Engineer: The target is molybdenum-pterin-binding protein MopB from Neisseriaceae: MKTSARNRFGGIIQDVQTLNGVCEVTVQCGDTTIISQISPQAQARLQPKVGSGAVVMVKAPFIILMTEIEPLRLSAENVLHGTVVRLEKGAVNHTVMLELFDGLTVTATITLHSSENLDIHIGQKMAAVFNAANTILGVM

The starting nanobody, numbered sequentially along its chain, is: QVQLVESGGGLVQAEGSLRLSCLVSGDYDPDDSKGWYRQAPGKQREFVARIGYSGRLYYADSVRGRFTISKDNSKKTLYLQMGSLQPEDTAVYYCRLAGNFAYWGQGTQVTVSS

Predicted starting complex, target first:
Amino acid sequence: MKTSARNRFGGIIQDVQTLNGVCEVTVQCGDTTIISQISPQAQARLQPKVGSGAVVMVKAPFIILMTEIEPLRLSAENVLHGTVVRLEKGAVNHTVMLELFDGLTVTATITLHSSENLDIHIGQKMAAVFNAANTILGVM
Amino acid sequence: QVQLVESGGGLVQAEGSLRLSCLVSGDYDPDDSKGWYRQAPGKQREFVARIGYSGRLYYADSVRGRFTISKDNSKKTLYLQMGSLQPEDTAVYYCRLAGNFAYWGQGTQVTVSS
């Protein structure tokens, strides 16, 4: 599989829950869990099952980078803590790669202004935040 | 597609040493994190050691000071030098490559006799 999405979290489906017309699929990617939200129509078409392989995709611009979140609580289902290990500086956008504790990486694309406001640098601890609704689930 | 093949496992007496190797093939970023996990019978797979994207080394407390992780990018190989082995180190050892996707090897058995 090839894709323009820089974030491709491959793993095993650990849970499928449907409540009030919303299906949430939890994918265990190593020591990291990722939650994807799919429509009832997608659920019927894909029939995701616990124990099956899956990939959760999310585009780099959809990743919000945050620091100093506490005591704020977030509605986002995916809050991934990591350390900046690569920073690619473009004229308009910066591409920031975080490494999670288990070695998985998450890539965000943010504006130059946002990068400067956050004072982003190699070794900085940050969170990558994104909604389950902004992901695409692929099943095996 | 990425493949990981472990080698170097075997039977060794307590206080002995082994060196595990993991050959990584396929299309991957050489800087992606690489590491070793192990699973003893009846237990969950546990972290042993990892080389992070920046080259920083991480070790589980139970192996710190006894095991050394290293890599040779020109040979596409990850190593685990295991010293001062104890029966509690008996497990299947798995190589792992982690980037935006994680790959696992099939594992190599290490058995430490008392």

Analyst: All structures and outcomes here are computed predictions, with no binding measurements behind them.

Engineer: Give a verdict on the nanobody mutations Gly52Asp, Ala98Arg and Ala102Phe: tighter, looser, or the same binding?

Analyst: Much looser, by prediction, with no reliable binding pose. In the starting design, CDR3's Ala98 rests on target Gly103 and Leu104, while Ala102 grazes that leucine and CDR2's Gly52 grazes target Glu99. Bulk may crowd the first two sites, and aspartate could repel the glutamate.

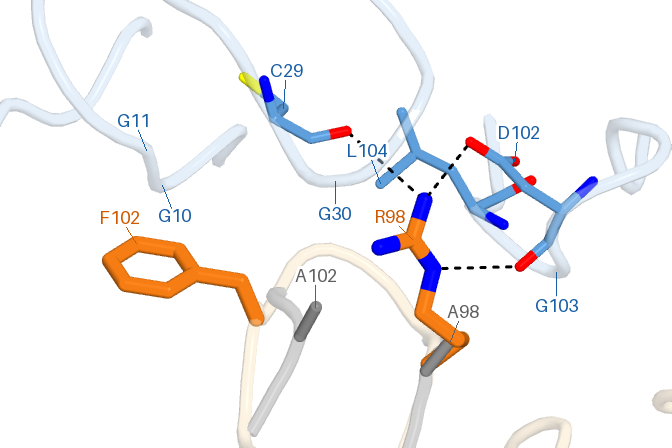
Ala98Arg and Ala102Phe near target Gly103 and Leu104, with old side chains gray, new ones orange and target residues blue. Throughout, dashed lines are the polar contacts of just the one model drawn; the discussion ignores those that don't recur across predictions.

Engineer: Are Ser54Val and Ala102Ile harmful or helpful?

Analyst: Helpful, the prediction says, so this becomes the working design. CDR2's Ser54 has no steady contact, but valine reaches target Val85, and isoleucine packs against target Leu104, which alanine only brushes. Both plausibly bury more nonpolar surface. Binder Phe101 also gains target Val55, though binder Arg50 loses target Gly103 and Ala98 loses target Leu104.

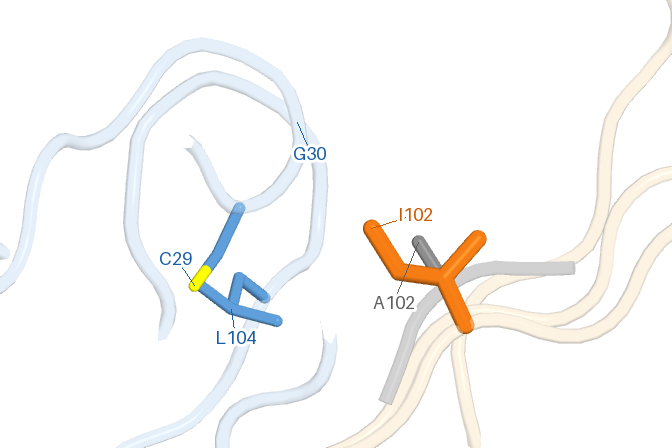
Ala102Ile with target Cys29, Gly30 and Leu104.

Engineer: What do Gly99Leu and Phe101Leu do to affinity?

Analyst: They sharply reduce predicted affinity, leaving no credible pose. In the working design's CDR3, Gly99 hydrogen-bonds backbone to backbone with target Thr105, and Phe101 lies against target Arg8, Gly10 and Val55. A side chain at 99 could obstruct that close approach, and leucine lacks the ring's flat face.

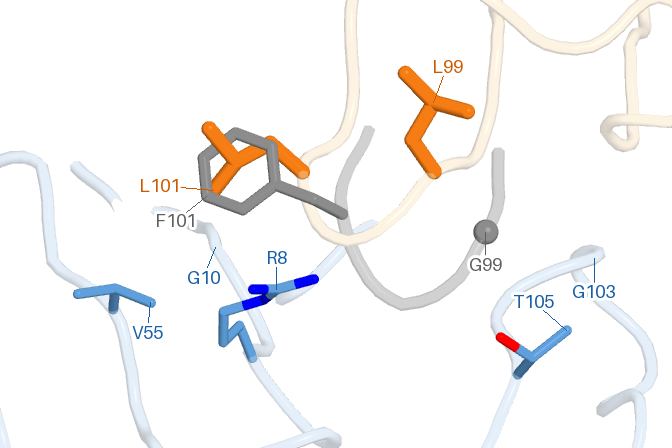
Gly99Leu and Phe101Leu with target Arg8, Gly10, Val55 and Thr105.

Engineer: Tighter, looser, or the same with Tyr53Phe and Phe101Ile?

Analyst: Far looser in the model, which finds no dependable pose. CDR2's Tyr53 packs against target Val85, Arg86 and Met97 and hydrogen-bonds to the arginine. Phenylalanine lacks its hydroxyl, but the loss could equally come from isoleucine fitting poorly in binder Phe101's place.

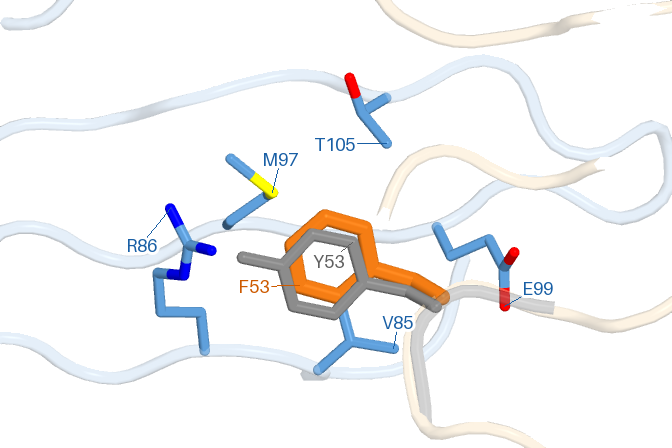
Tyr53Phe with target Val85, Arg86, Met97 and Glu99.

Engineer: Is Tyr53Phe harmful or helpful when paired with Gly99Thr?

Analyst: The pair is predicted to be very harmful, again without a settled pose. Branched threonine may disrupt binder Gly99's backbone bond to target Thr105. Both Tyr53Phe trials also change CDR3, so the hydroxyl's worth stays uncertain.

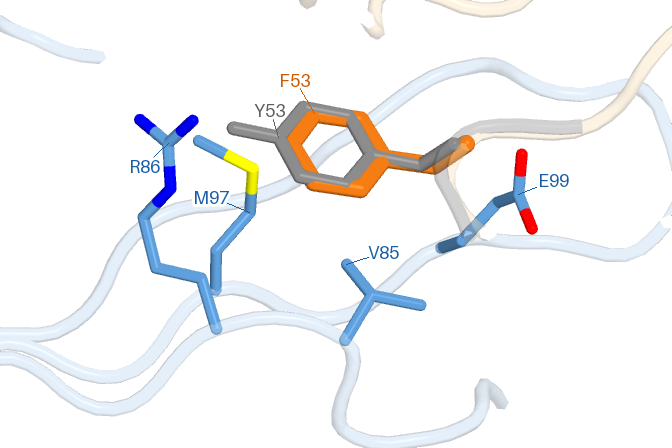
Tyr53Phe beside target Val85, Arg86 and Met97.

Engineer: How do Arg50Gly, Val54Met and Gly99Gln affect affinity?

Analyst: Predicted affinity falls steeply, and no pose is convincing. CDR2's Arg50 forms a salt bridge with target Glu99 and a hydrogen bond to the backbone of target Phe101, which glycine cannot replace. Methionine may also overfill the spot by target Val85, and glutamine may crowd target Thr105.

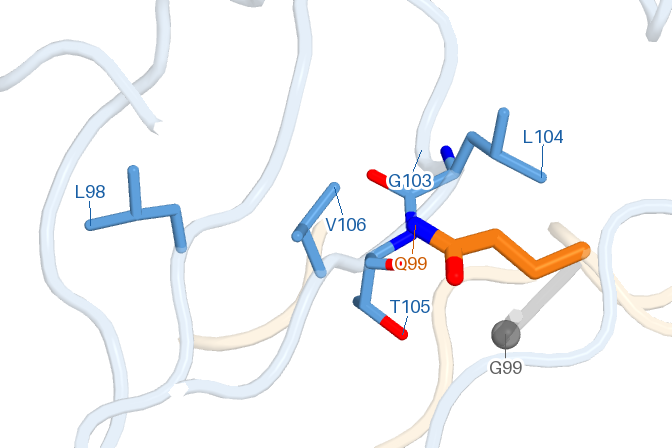
Gly99Gln overlaid on the earlier pose, with target Gly103, Leu104 and Thr105.

Engineer: What is the verdict on Ser33Tyr, Val54Trp and Ala98Tyr?

Analyst: Much looser, as computed, with no trustworthy pose. CDR1's Ser33 and CDR3's Ala98 both sit against target Gly103, and binder Val54 against target Val85. These contacts are already made by small residues, so large rings probably lack room.

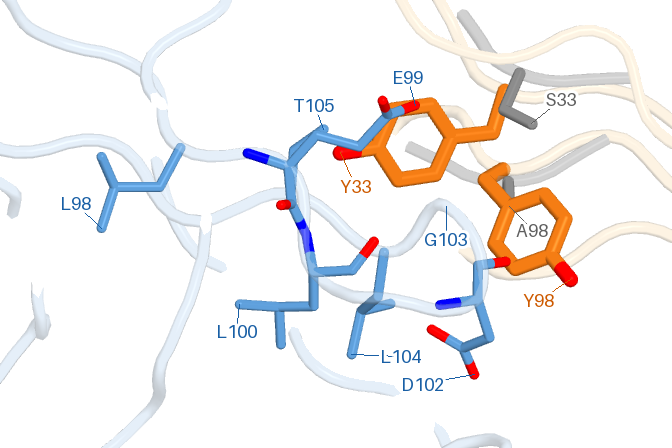
Ser33Tyr and Ala98Tyr overlaid on the earlier pose, around target Asp102, Gly103 and Leu104.

Engineer: Do Ser33Ala, Asn100Val and Ile102Val harm or help?

Analyst: They help, by prediction, and give the new working design, with a shifted pose. Binder Ala33 keeps serine's contact with target Gly103. In CDR3, Asn100's hydrogen bonds to target Arg6, Arg8 and Thr105 give way to valine packing against Arg8 and bonding backbone to backbone with target Gly10. Valine suits extended backbones, which may favor this pairing with a target strand. Binder Val102 meets target Gly30, whereas isoleucine meets Leu104.

The shift costs two salt bridges, binder Asp29 to target Arg86 and binder Arg50 to target Glu99, and binder Tyr53 leaves target Val85 for Thr105. Binder Tyr58 now hydrogen-bonds to target Glu99, and Arg50 regains target Gly103. No single mutation can be credited.

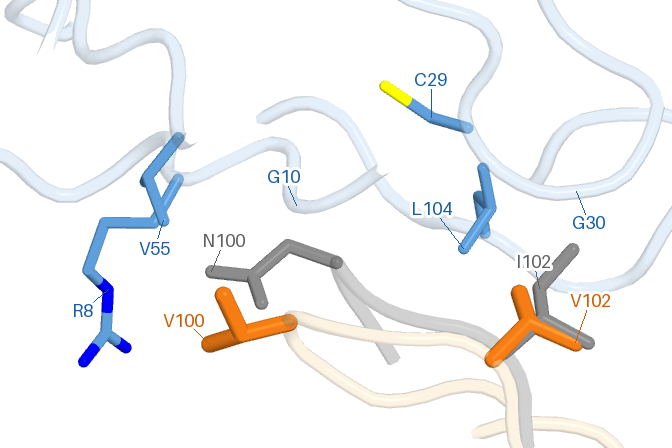
Asn100Val and Ile102Val, with the old binder overlaid on the new pose, near target Arg8, Gly10, Gly30 and Leu104.

Engineer: What happens to affinity with Ala33Met and Arg50Tyr?

Analyst: It is predicted to drop heavily, with no reliable pose. Both original residues pack against target Gly103, and Arg50 still bonds to target Phe101's backbone. Methionine may be too long there, and rigid tyrosine is unlikely to reproduce arginine's reach.

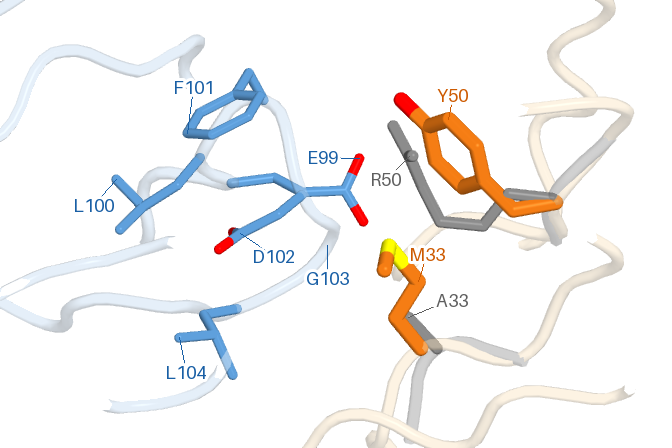
Ala33Met and Arg50Tyr overlaid on the earlier pose, with target Phe101, Asp102 and Gly103.

Engineer: Tighter, looser, or unchanged with Arg56Pro and Phe101Leu?

Analyst: Far looser in the prediction, and no pose holds. Binder Phe101 now covers target Gly10, Gly11, Val55 and Met140. Glycines leave a strand's backbone exposed, probably suiting a flat ring better than leucine. Binder Arg56 only skims target Val85, but proline could distort CDR2.

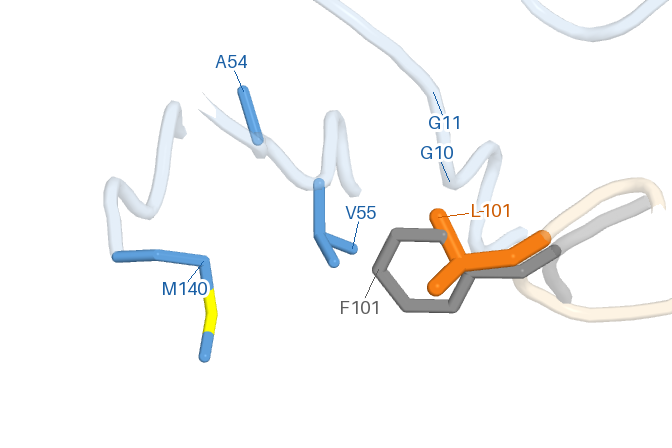
Phe101Leu with target Gly10, Gly11, Val55 and Met140.

Engineer: Are Val100Asp and Val102Ser harmful or helpful?

Analyst: Very harmful, according to the model. Binder Asp100 keeps valine's contacts with target Arg8 and Gly10 and even adds a salt bridge to the arginine. But binder Ser102 scarcely reaches target Gly30, Tyr58 loses its packing on target Glu99, and binder Phe101 loses target Gly11. The bridge may not repay the weaker packing and the cost of stripping water from polar groups.

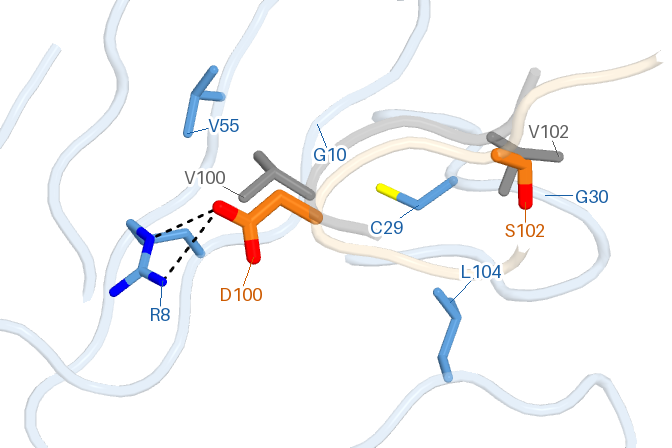
Val100Asp and Val102Ser with target Arg8, Gly10 and Gly30.

Engineer: What do Arg50Thr, Val54Thr and Phe101Asp do to affinity?

Analyst: They greatly reduce it in the model, leaving no credible pose. Threonine at 50 is likely too short to bond with the target's backbone, and at 54 it adds polarity where valine packs against target Val85 and Arg86. Aspartate puts a charge on the nonpolar patch around target Val55.

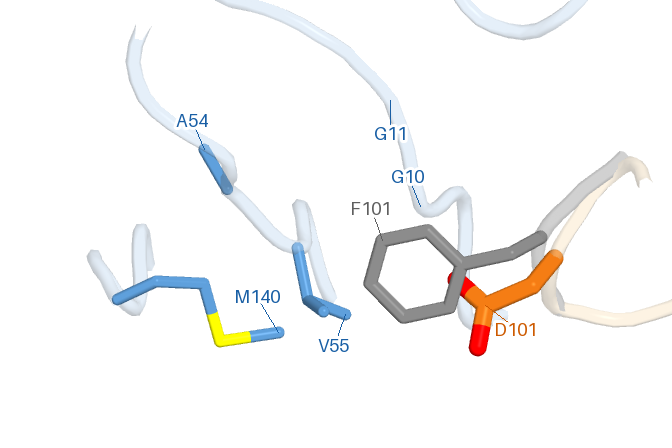
Phe101Asp overlaid on the earlier pose, with target Gly10, Gly11, Val55 and Met140.

Engineer: Your verdict on Arg50Gln and Phe101Met?

Analyst: Much looser predicted binding, without a dependable pose. Glutamine can donate hydrogen bonds but may fall short of target Phe101's backbone. Methionine is hydrophobic but has no ring to lay over target Gly10 and Gly11. Similar chemistry seems insufficient for at least one of these positions.

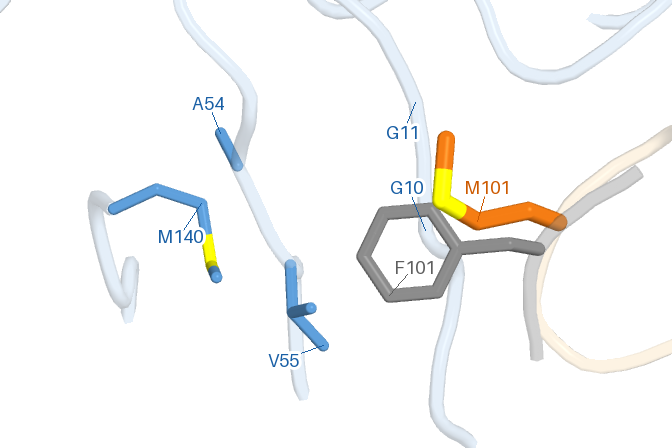
Phe101Met with target Gly10, Gly11, Val55 and Met140.

Engineer: Do Lys34Val and Tyr53Val harm or help?

Analyst: They are predicted to help, and both enter the working design. Binder Val53 keeps tyrosine's backbone hydrogen bond to target Glu99 and its packing on Thr105, while giving up Met97, so the ring appears dispensable in this pose. Neither lysine nor valine at CDR1's position 34 steadily touches the target. The contacts don't explain the gain.

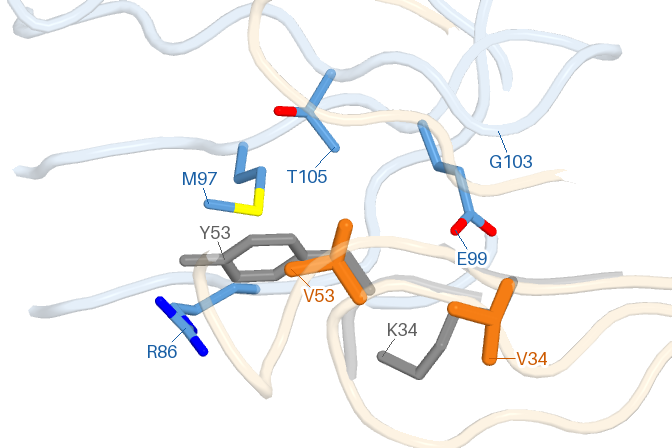
Lys34Val and Tyr53Val with target Met97, Glu99 and Thr105.

Engineer: How does affinity respond to Arg50Thr and Ala98Leu?

Analyst: The modelled affinity plunges, with no convincing pose. Threonine removes the long side chain that bonds to target Phe101 and lies along Asp102 and Gly103. Binder Ala98 only brushes target Asp102 and Leu104, but a light contact need not mean there is room for leucine.

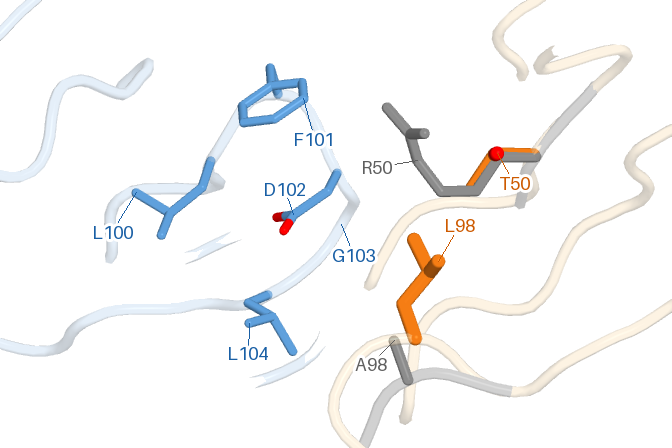
Arg50Thr and Ala98Leu overlaid on the earlier pose, with target Phe101, Asp102, Gly103 and Leu104.

Engineer: Tighter, looser, or the same with Gly99Arg and Val102Phe?

Analyst: Far looser, by prediction, and no pose is reliable. Binder Gly99 now just grazes target Leu104, though CDR3 may still need its small size or flexibility. Phenylalanine may be too large where binder Val102 meets target Gly30.

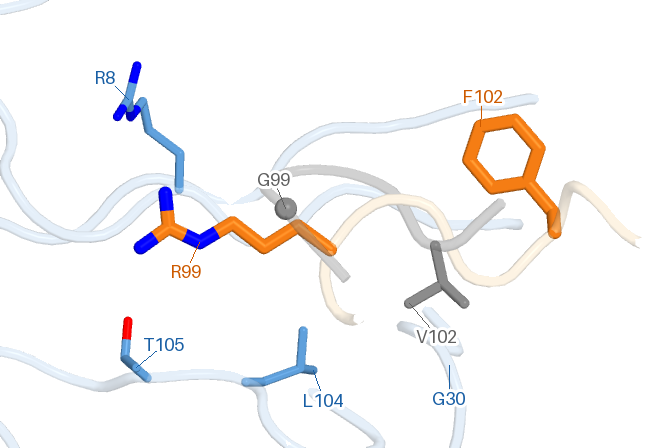
Gly99Arg and Val102Phe overlaid on the earlier pose, with target Arg8, Gly30, Leu104 and Thr105.

Engineer: Are Arg96Leu and Gly99Ala harmful or helpful?

Analyst: Very harmful, as computed, with no settled pose. CDR3's Arg96 hydrogen-bonds to the backbone of target Asp102, which leucine's side chain cannot do. Alanine adds only a methyl near target Leu104, though even that could restrict the loop.

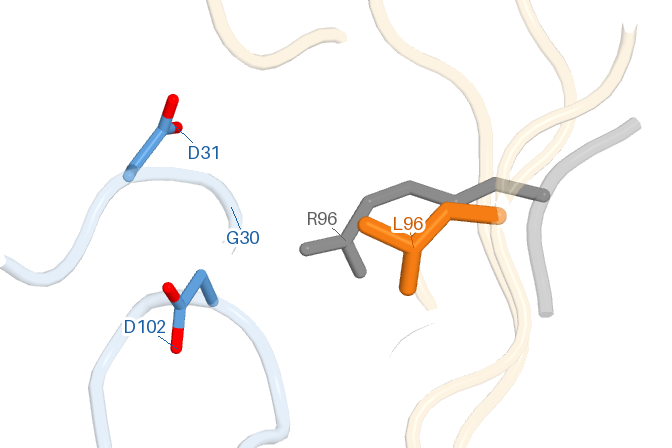
Arg96Leu with target Gly30, Asp31 and Asp102.

Engineer: What do Gly52Ser, Gly99Asp and Val102Gln do to affinity?

Analyst: They lower predicted affinity drastically, leaving no trustworthy pose. The two binder glycines lightly touch target Glu99 and Leu104 respectively, and replacing them may strain their loops. Glutamine puts a longer, polar group where valine packs against target Gly30.

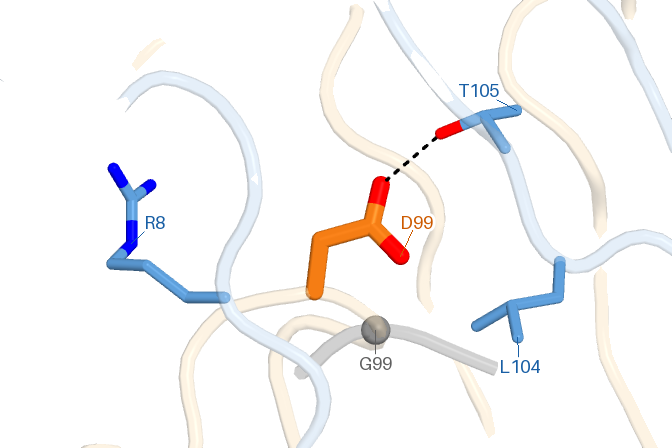
Gly99Asp with target Arg8, Leu104 and Thr105.

Engineer: Which design is best overall?

Analyst: The working design, carrying Ser33Ala, Lys34Val, Tyr53Val, Ser54Val, Asn100Val and Ala102Val. It is predicted to be far better than the start, though confidence in its interface is only moderate. Its sequence is: QVQLVESGGGLVQAEGSLRLSCLVSGDYDPDDAVGWYRQAPGKQREFVARIGVVGRLYYADSVRGRFTISKDNSKKTLYLQMGSLQPEDTAVYYCRLAGVFVYWGQGTQVTVSS

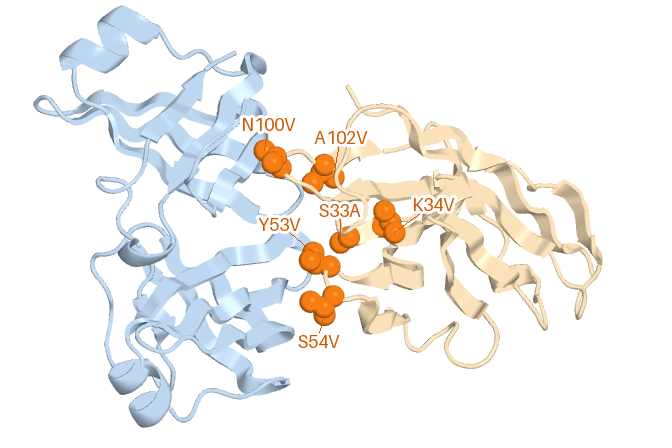
The final complex, with the target pale blue, the binder pale orange and changed side chains as orange spheres.

Engineer: What does this target want from a binder?

Analyst: The predictions favor compact hydrophobic residues against its strands: Val53 on target Thr105, Val54 on Val85 and Arg86, and Val100 on Arg8, with backbone bonds from Val53 to target Glu99 and Val100 to target Gly10. They favor an aromatic ring at binder 101, covering target Gly10, Gly11, Val55 and Met140, and small residues at binder 33 and 102, against target Gly103 and Gly30. Binder Arg50 and Arg96 supply long hydrogen-bond donors to the backbone of target Phe101 and Asp102, while Tyr58 bonds to target Glu99.

They disfavor replacing those arginines, the ring at 101, or binder Gly52 and Gly99. They also disfavor bulk at binder 33, 54, 98 and 102, and polar replacements at 54, 100 and 102. Every trial combines mutations, so each of these preferences remains an inference.